# Side-chain changes in a minibinder against a Eubacteriales minor capsid protein

Target, a minor capsid protein from Eubacteriales (possibly a single domain of it): MMDILTLCNLIGDITKTKIYPIEFPDIEEQTLSKLELTTAMLEEGGLFDFTMEIGTKASNPKDAERLSIDIINKLHRKTDIEYEGYQIVLITADRPYPEHKEILEDGKHFYTCKFRTLACIM

Starting design, a 90-residue minibinder: HGLTDEERREQVRRLRRLLKALIRVLKSYLGENFDLSFIELPPGASADEFDYDAVERRVEEIMRDHPDRFSPFRIDEVRRILEAIRIVLQ

A model of the two together, with the target as the first chain:
């Protein structure tokens, strides 16, 4: 399995956004983003095919939506990225805009976007 | 074209890495001795010298000719590698 912390750092560098692994940290920020792996990986011919889900919560729903759209624009059709002995061949967004999921217990609006990712062993 | 010399060298490096991935995946599906020499980019060649359309057509023909080796899932993966190559060449 790919190291999710290193993947969060890579995606954070590409998107210029701090992205936390798995769970939102308990810190006082207006806007926070996290990354989860949400589908089984398939390994054929040295390939891994998986989905990254990036969730963003914010007090202002427009801020969460705008950041999510920016993340989509920066990741969609990204290609040829080296990552922990893997070549990230292609990242594609499932949709051109994020999905509003819910209002969380802290009152923040939670948006998600999904990215199918193909990686090859180097 | 509008690329600097450094950008052109990086484009070639990216292209070569993606072609290597394509060859490895196709060999895993077809067998190590299958002739994929049409995919190669000669040493010293620029990205402009890579005939993407010809390579894509030949890869599609190969997959079509070997239905026992290429499930819809395998075809989709190969096409995504080809798409990555196309993006690098833009």
């Amino acid at each position: 399995m790919m190291d999710i912390l290193t993947l969060c750092n890579l995606i954070g560098d590409i998107t210029k956004t701090k992205i936390y692994p798995i769970e939102f940290p308990d810190i006082e920020e207006q806007t926070l983003s996290k990354l989860e792996l949400t589908t089984a990986m398939l390994e054929e011919g040295g390939l891994f095919d998986f989905t990254m889900e990036i969730g963003t919560k914010a007090s202002n729903p427009k801020d969460a939506e705008r950041l999510s759209i920016d993340i989509i624009n920066k990741l969609h059709r990204k290609t040829d990225i080296e990552y922990e002995g893997y070549q990230i061949v292609l990242i594609t967004a499932d949709r051109p805009y994020p999905e509003h999921k819910e209002i969380l217990e802290d009152g923040k609006h939670f948006y998600t976007c999904k990215f199918r990712t193909l990686a090859c062993i180097m | 074209h509008g690329l600097t010399d450094e950008e052109r060298r990086e484009q070639v490096r990216r292209l070569r890495r993606l072609l290597k991935a394509l060859i490895r995946v196709l060999k895993s599906y077809l067998g190590e001795n299958f002739d994929l020499s049409f995919i190669e980019l000669p040493p010293g060649a620029s990205a402009d010298e890579f005939d993407y359309d010809a390579v894509e057509r030949r890869v599609e023909e190969i997959m079509r000719d070997h239905p026992d080796r290429f499930s819809p899932f395998r075809i989709d993966e190969v096409r995504r590698i080809l798409e990555a190559i196309r993006i690098v060449l833009q």

The site on the target spans several strands and the loop around Glu44. It mixes hydrophobic residues (Leu47, Val89, Leu90, Leu118, Cys120) with acidic ones (Asp49, Asp80, Glu82) and basic ones (Arg77, Arg116). The binder meets it with helices 1 and 3.

All structures and binding outcomes here are computed predictions, not measurements. Each mutant is made from the best design so far, called the parent, and compared with it.

## Q90F

Gln90, the binder's last residue, only grazes target Arg77. Following Q90F, the binder is predicted to bind about as strongly as before, and the parent stays. Phe90 finds no lasting partner, which may be why the ring makes little difference. Elsewhere, binder Arg17 gains a salt bridge to target Glu82, while binder Ala21 leaves target Cys120.

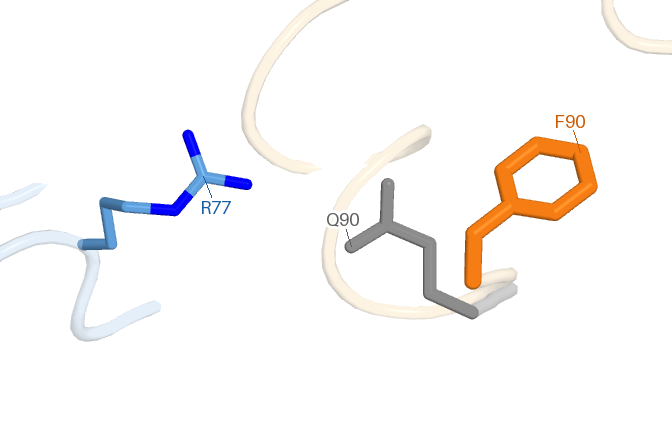
Q90F beside target Arg77, with the old side chain in gray, the new one in orange and the target in blue. Each close-up shows one of several predicted models, with close polar atoms joined by dashes; only those that persist from model to model count as bonds in the text.

## L18Y

Leu18, in helix 1, lightly touches target Thr79, Gln87 and Val89. As a result of L18Y, much predicted affinity is lost, and the change is dropped. The mutant cannot be placed on the target with confidence, so its contacts are unknown. One possibility is that the larger, more polar tyrosine does not fit against the strands.

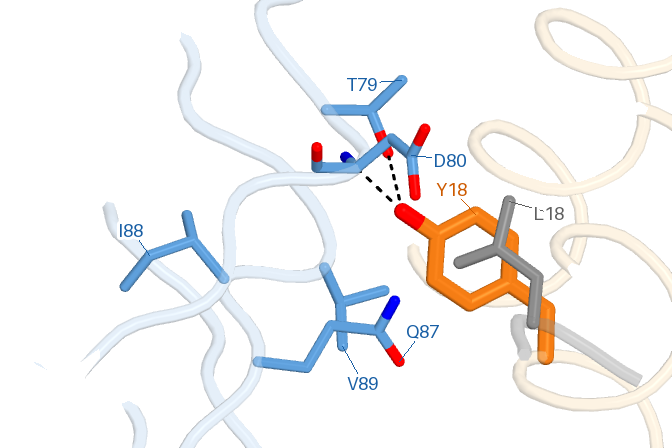
L18Y with target Thr79, Asp80, Gln87, Ile88 and Val89.

## R17W

Arg17, in helix 1, forms a salt bridge with target Asp80. All told, the R17W mutant is expected to bind more weakly, and it is set aside. Trp17 rests against target Gln87 and Met122, but the bridge is gone, as is the hydrogen bond from binder Arg14 to the backbone of target Thr79. The new packing apparently does not repay these polar losses.

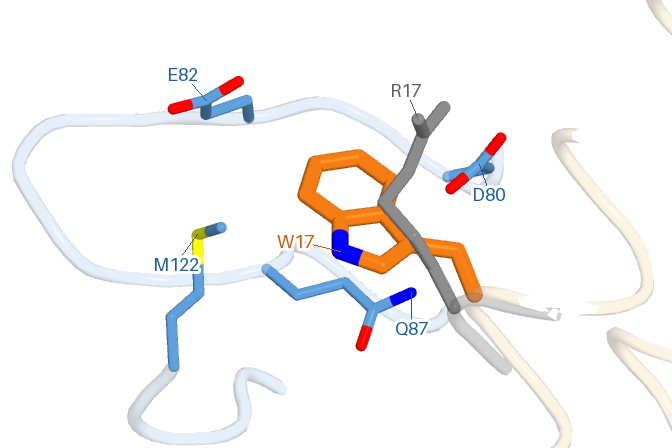
R17W with target Asp80, Glu82, Gln87 and Met122.

## A84G

Ala84, in helix 3, sits against target Val89. From what the model says, A84G likely has little effect on binding, so alanine stays. Gly84 only skims target Thr79 and Val89. New packing of binder Leu18 on target Val89, and of binder Glu77 on target Leu118, may offset the missing methyl group.

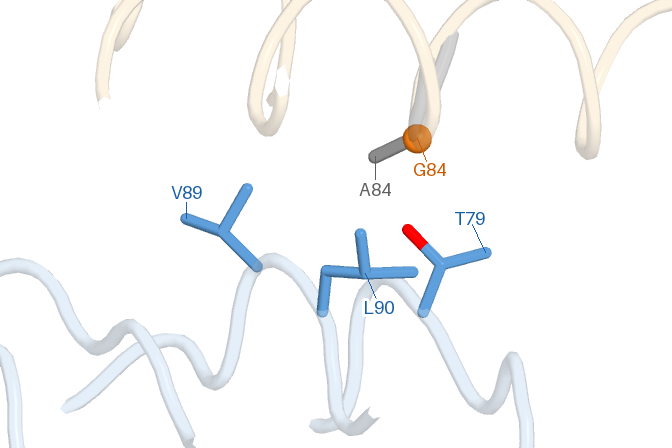
A84G with target Thr79, Val89 and Leu90.

## I87T

Ile87, late in helix 3, lies against target Arg77 and Thr79. Against the parent, I87T is predicted to be weaker and is not kept. Thr87 holds no steady contact, and the binder sits differently on the target. Isoleucine's larger nonpolar surface probably helps hold this end of the helix in place.

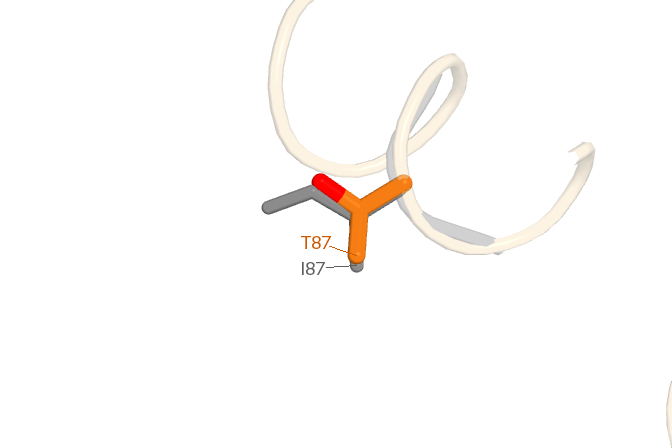
I87T, with the old binder laid onto the new pose and no target residue near enough to draw.

## F73Q

Phe73, in helix 3, leans on Leu42 in the target's loop. Following F73Q, the binder is predicted to bind more strongly, and this mutant becomes the parent. Gln73 only brushes target Met41 and Glu43, while binder Glu77 gains packing on target Leu118. A flexible polar side chain may suit this partly acidic loop better than a ring, though such light contacts do not fully explain the gain.

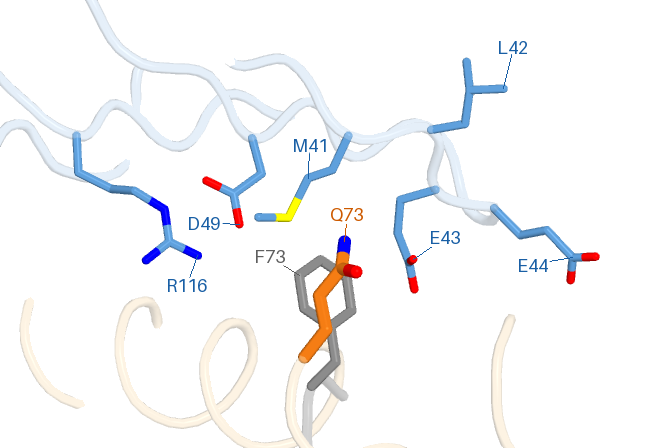
F73Q with target Met41, Leu42, Glu43, Glu44, Asp49 and Arg116.

## R17Y

In the new parent, binder Arg17 still pairs with target Asp80. As a result of R17Y, modelled affinity falls sharply, and arginine stays. Tyr17 lies against target Glu82, which gains a salt bridge from binder Arg13. As with tryptophan, both the Arg17 bridge and binder Arg14's hydrogen bond to target Thr79 disappear, suggesting that a ring cannot replace the positive charge here.

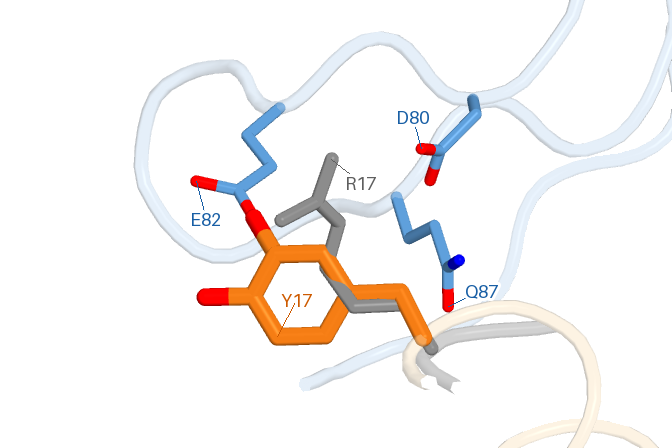
R17Y with target Asp80, Glu82 and Gln87.

## E83D

Glu83, in helix 3, forms a salt bridge with target Arg77 and touches target Leu90. All told, the E83D mutant is predicted to bind no differently, and the parent stands. The shorter Asp83 loses the bridge and hardly reaches Leu90, so these contacts seem to contribute little.

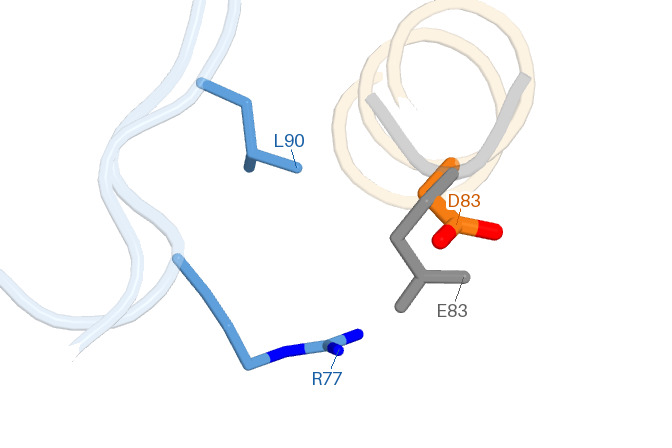
E83D with target Arg77 and Leu90.

## Q90E

Binder Gln90 has no stable contact with the target in this parent. From what the model says, Q90E likely enhances binding, and it is carried forward. Glu90 forms a salt bridge with target Arg77, which gives up its bridge to binder Glu83. The chain end may offer that arginine a better-placed negative charge.

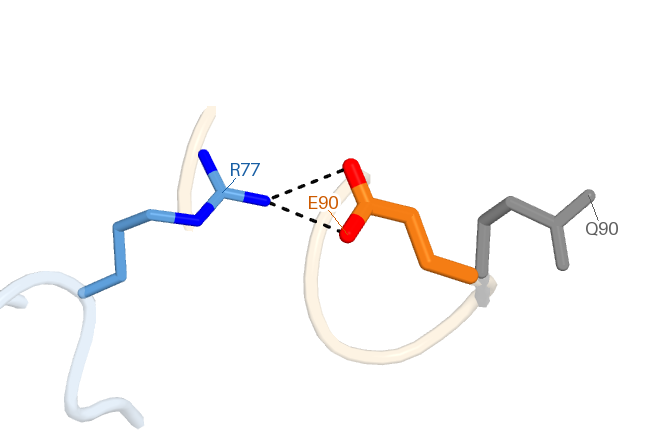
Q90E with target Arg77.

## R14Q and D76H

Arg14, in helix 1, packs and forms a salt bridge with target Asp80, and hydrogen-bonds to the backbone of target Thr79. Asp76, in helix 3, pairs with target Arg116 but lies near the like-charged target Asp49. Compared with the parent, the double mutant is predicted to be weaker and is dropped.

Gln14 keeps only the packing on Asp80, while His76 packs against Arg116 and hydrogen-bonds to it. Trading salt bridges for neutral contacts is a plausible cost, but neither change can be blamed alone.

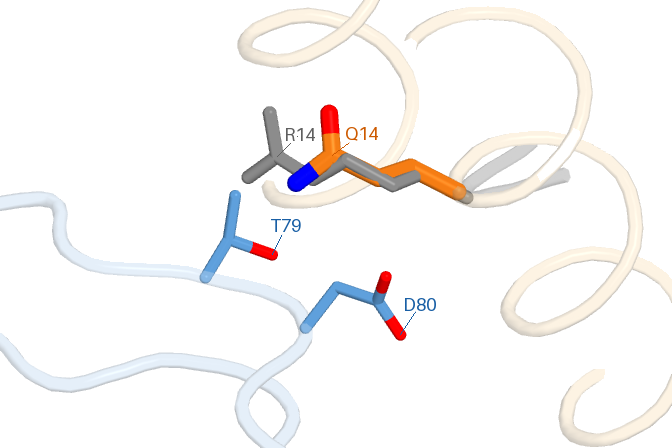
R14Q with target Thr79 and Asp80.

## Y29F and V88S

Tyr29, in helix 1, grazes target Glu43 and Leu47, and Val88, in helix 3, just reaches target Thr79. Following Y29F and V88S, the binder is expected to bind more strongly, and both changes enter the parent.

Phe29 settles against Glu44 and Gly45 of the target's loop, while Ser88 has no regular partner. Binder Ser28 also meets Gly45, and binder Arg80 gains a salt bridge to target Asp49, although binder Arg14 loses its bridge to target Asp80. Removing the hydroxyl may let the ring lie closer to the loop, but the credit belongs to the pair.

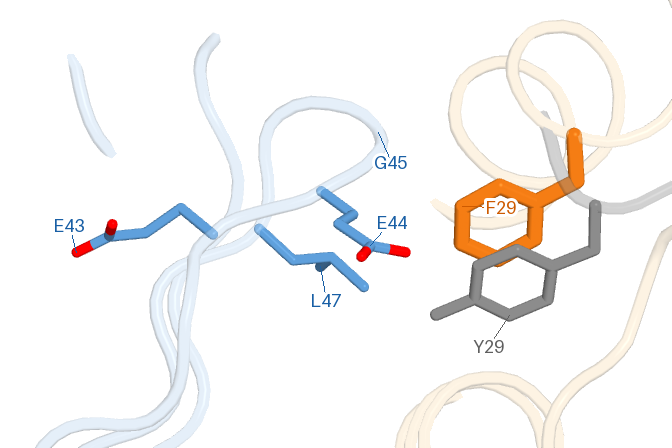
Y29F with target Glu43, Glu44, Gly45 and Leu47.

## L18H

Binder Leu18 now packs against target Asp80 and Val89. As a result of L18H, predicted affinity is lost, and leucine stays. His18 still touches Asp80 and adds a hydrogen bond to target Gln87, but it leaves Val89. A polar ring seems a poor substitute for leucine here, even when it finds a bonding partner.

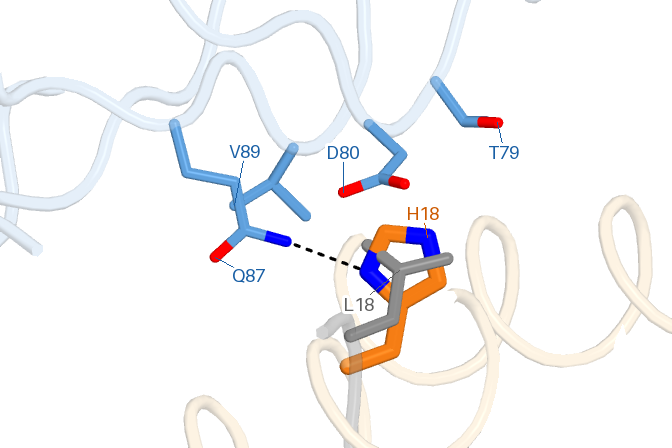
L18H with target Thr79, Asp80, Gln87 and Val89.

## A21R

Ala21, in helix 1, touches target Cys120. All told, the A21R mutant is predicted to bind more strongly, and it becomes the parent. Arg21 keeps that contact and hydrogen-bonds to target Gln87 and the backbone of target Ile121, which binder Arg24 releases. Its long stem and hydrogen-donating tip probably let it pack and bond at once, outweighing some packing lost by binder Ser28 and Ile81.

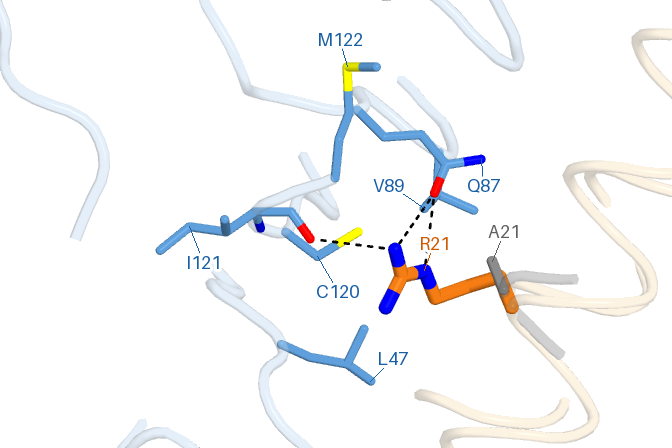
A21R with target Leu47, Gln87, Val89, Cys120, Ile121 and Met122.

## L18K

In this parent, binder Leu18 rests on target Asp80. From what the model says, L18K likely diminishes binding greatly, and it is not kept. Lys18 forms a salt bridge with Asp80, but binder Arg14 and Arg17 both lose their hold on that residue. The new charge appears to displace its neighbors, and like tyrosine and histidine it puts a polar group where leucine seems preferred.

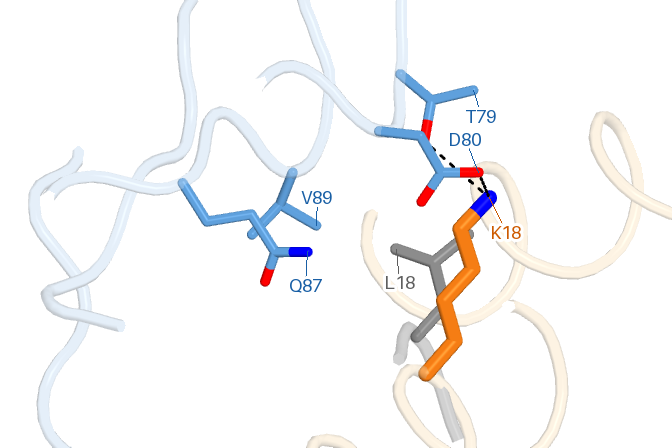
L18K with target Thr79, Asp80, Gln87 and Val89.

## R14K

Binder Arg14 now lies against target Asp80 without a salt bridge. Set against the parent, R14K is equivalent in the prediction, so arginine remains. Lys14 makes the same contact, and binder Ala84 gains packing on target Leu90. Either long, positive side chain seems to serve beside this acidic patch.

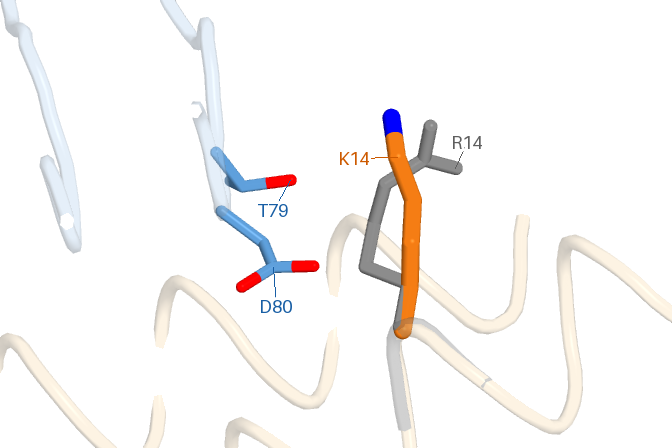
R14K with target Thr79 and Asp80.

## R14Y

The same binder Arg14, resting on target Asp80, is changed to tyrosine. Following R14Y, the binder is predicted to bind far more weakly, and the parent stays. Tyr14 still touches Asp80, but binder Arg17 loses its packing there, and binder Phe29 and Gln73 lose contacts with the target's loop. The rigid, uncharged ring may shift the binder enough to disturb distant parts of the interface.

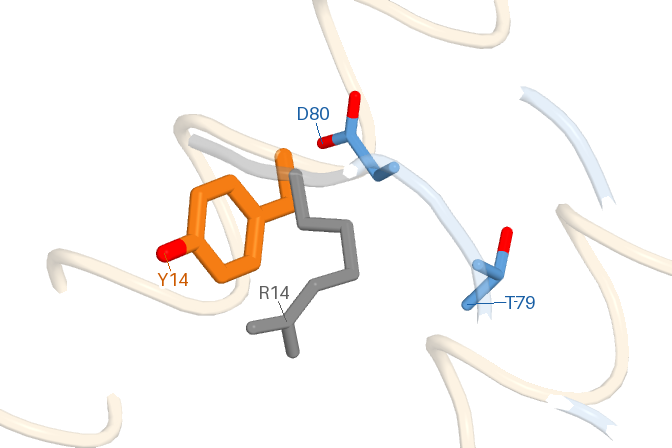
R14Y with target Thr79 and Asp80.

## R21E and E90D

Binder Arg21 touches target Cys120 and hydrogen-bonds to target Gln87 and Ile121, while binder Glu90 pairs with target Arg77. As a result of R21E and E90D, computed affinity is lost, and neither is kept. Glu21 retains the packing but neither hydrogen bond, whereas Asp90 preserves the salt bridge. This points toward position 21, where a carboxylate cannot donate hydrogen bonds, although the changes are not tested separately.

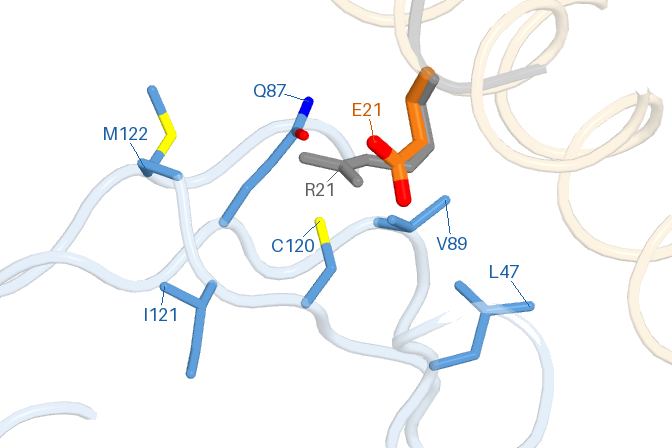
R21E with target Leu47, Gln87, Val89, Cys120, Ile121 and Met122.

## E90Q

Binder Glu90, in its salt bridge with target Arg77, is changed back to glutamine. All told, the E90Q mutant is expected to bind about as well as the parent, which keeps glutamate. Gln90 now hydrogen-bonds to Arg77, a contact it lacked just before Q90E. That may be why the charge matters less in this background.

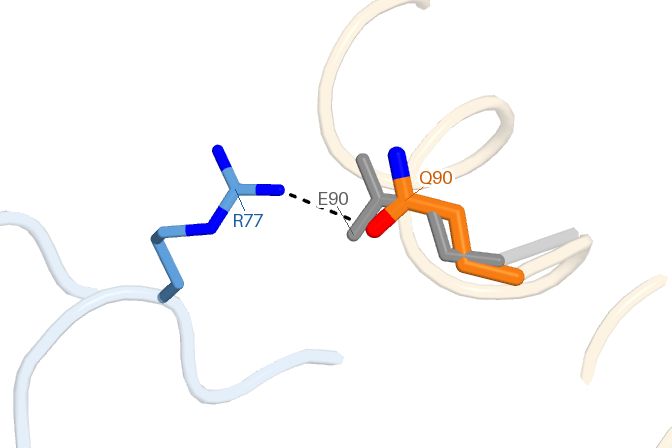
E90Q with target Arg77.

## I87W

Binder Ile87 still sits on target Arg77 and Thr79. From what the model says, I87W likely diminishes binding, and it is dropped. Trp87 touches Arg77 but not Thr79, and binder Glu90 loses its bridge to Arg77. Taken with I87T, this suggests a spot suited to a medium-sized hydrophobic side chain.

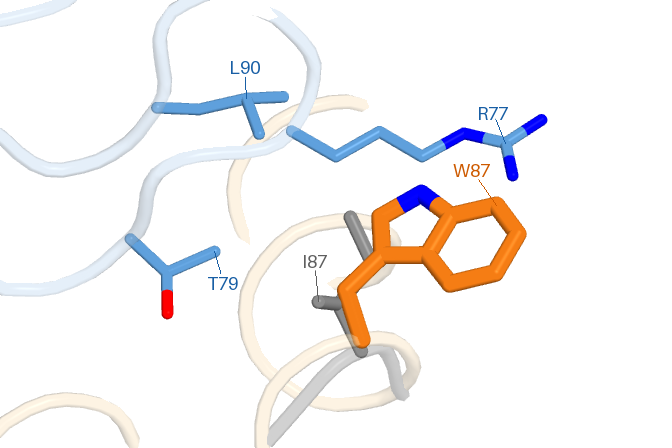
I87W with target Arg77, Thr79 and Leu90.

## The design with A21R, Y29F, F73Q, V88S and Q90E

The best design overall is the parent established by A21R. It is predicted to bind far better than the starting design, and its interface is modelled with confidence.

Final sequence: HGLTDEERREQVRRLRRLLKRLIRVLKSFLGENFDLSFIELPPGASADEFDYDAVERRVEEIMRDHPDRFSPQRIDEVRRILEAIRISLE

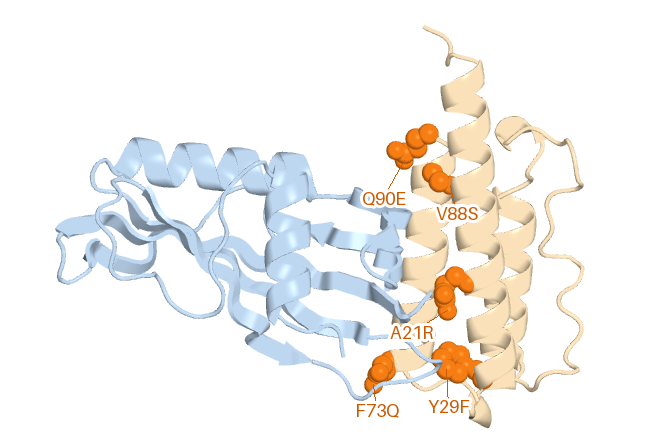
The whole final complex, with the target in pale blue, the binder in pale orange and the side chains that differ from the start as orange spheres.

## What this target wants from a binder

On binder helix 1, the predictions favor long, positive side chains facing target Asp80 and Glu82: arginine at 17, and arginine or lysine at 14. Aromatic rings fare poorly at both. Position 18 favors leucine over tyrosine, histidine or lysine, even when the replacement makes a new polar contact. At 21 they favor arginine, which lies on target Cys120 and reaches target Gln87 and the Ile121 backbone. Phenylalanine at 29, against the target's loop, is favored together with serine at 88.

On helix 3, the predictions favor glutamine over phenylalanine at 73, and isoleucine at 87 over both the small, polar threonine and the bulky tryptophan. Binder Arg74, Asp76 and Arg80 pair with target Glu44, Arg116 and Asp49 respectively, though none is tested alone. Position 90 does best with a side chain that engages target Arg77, while 83 and 84 tolerate the shorter residues tried. Across the interface, the predictions argue against gaining one contact at the expense of the network around target Asp80 or Arg77.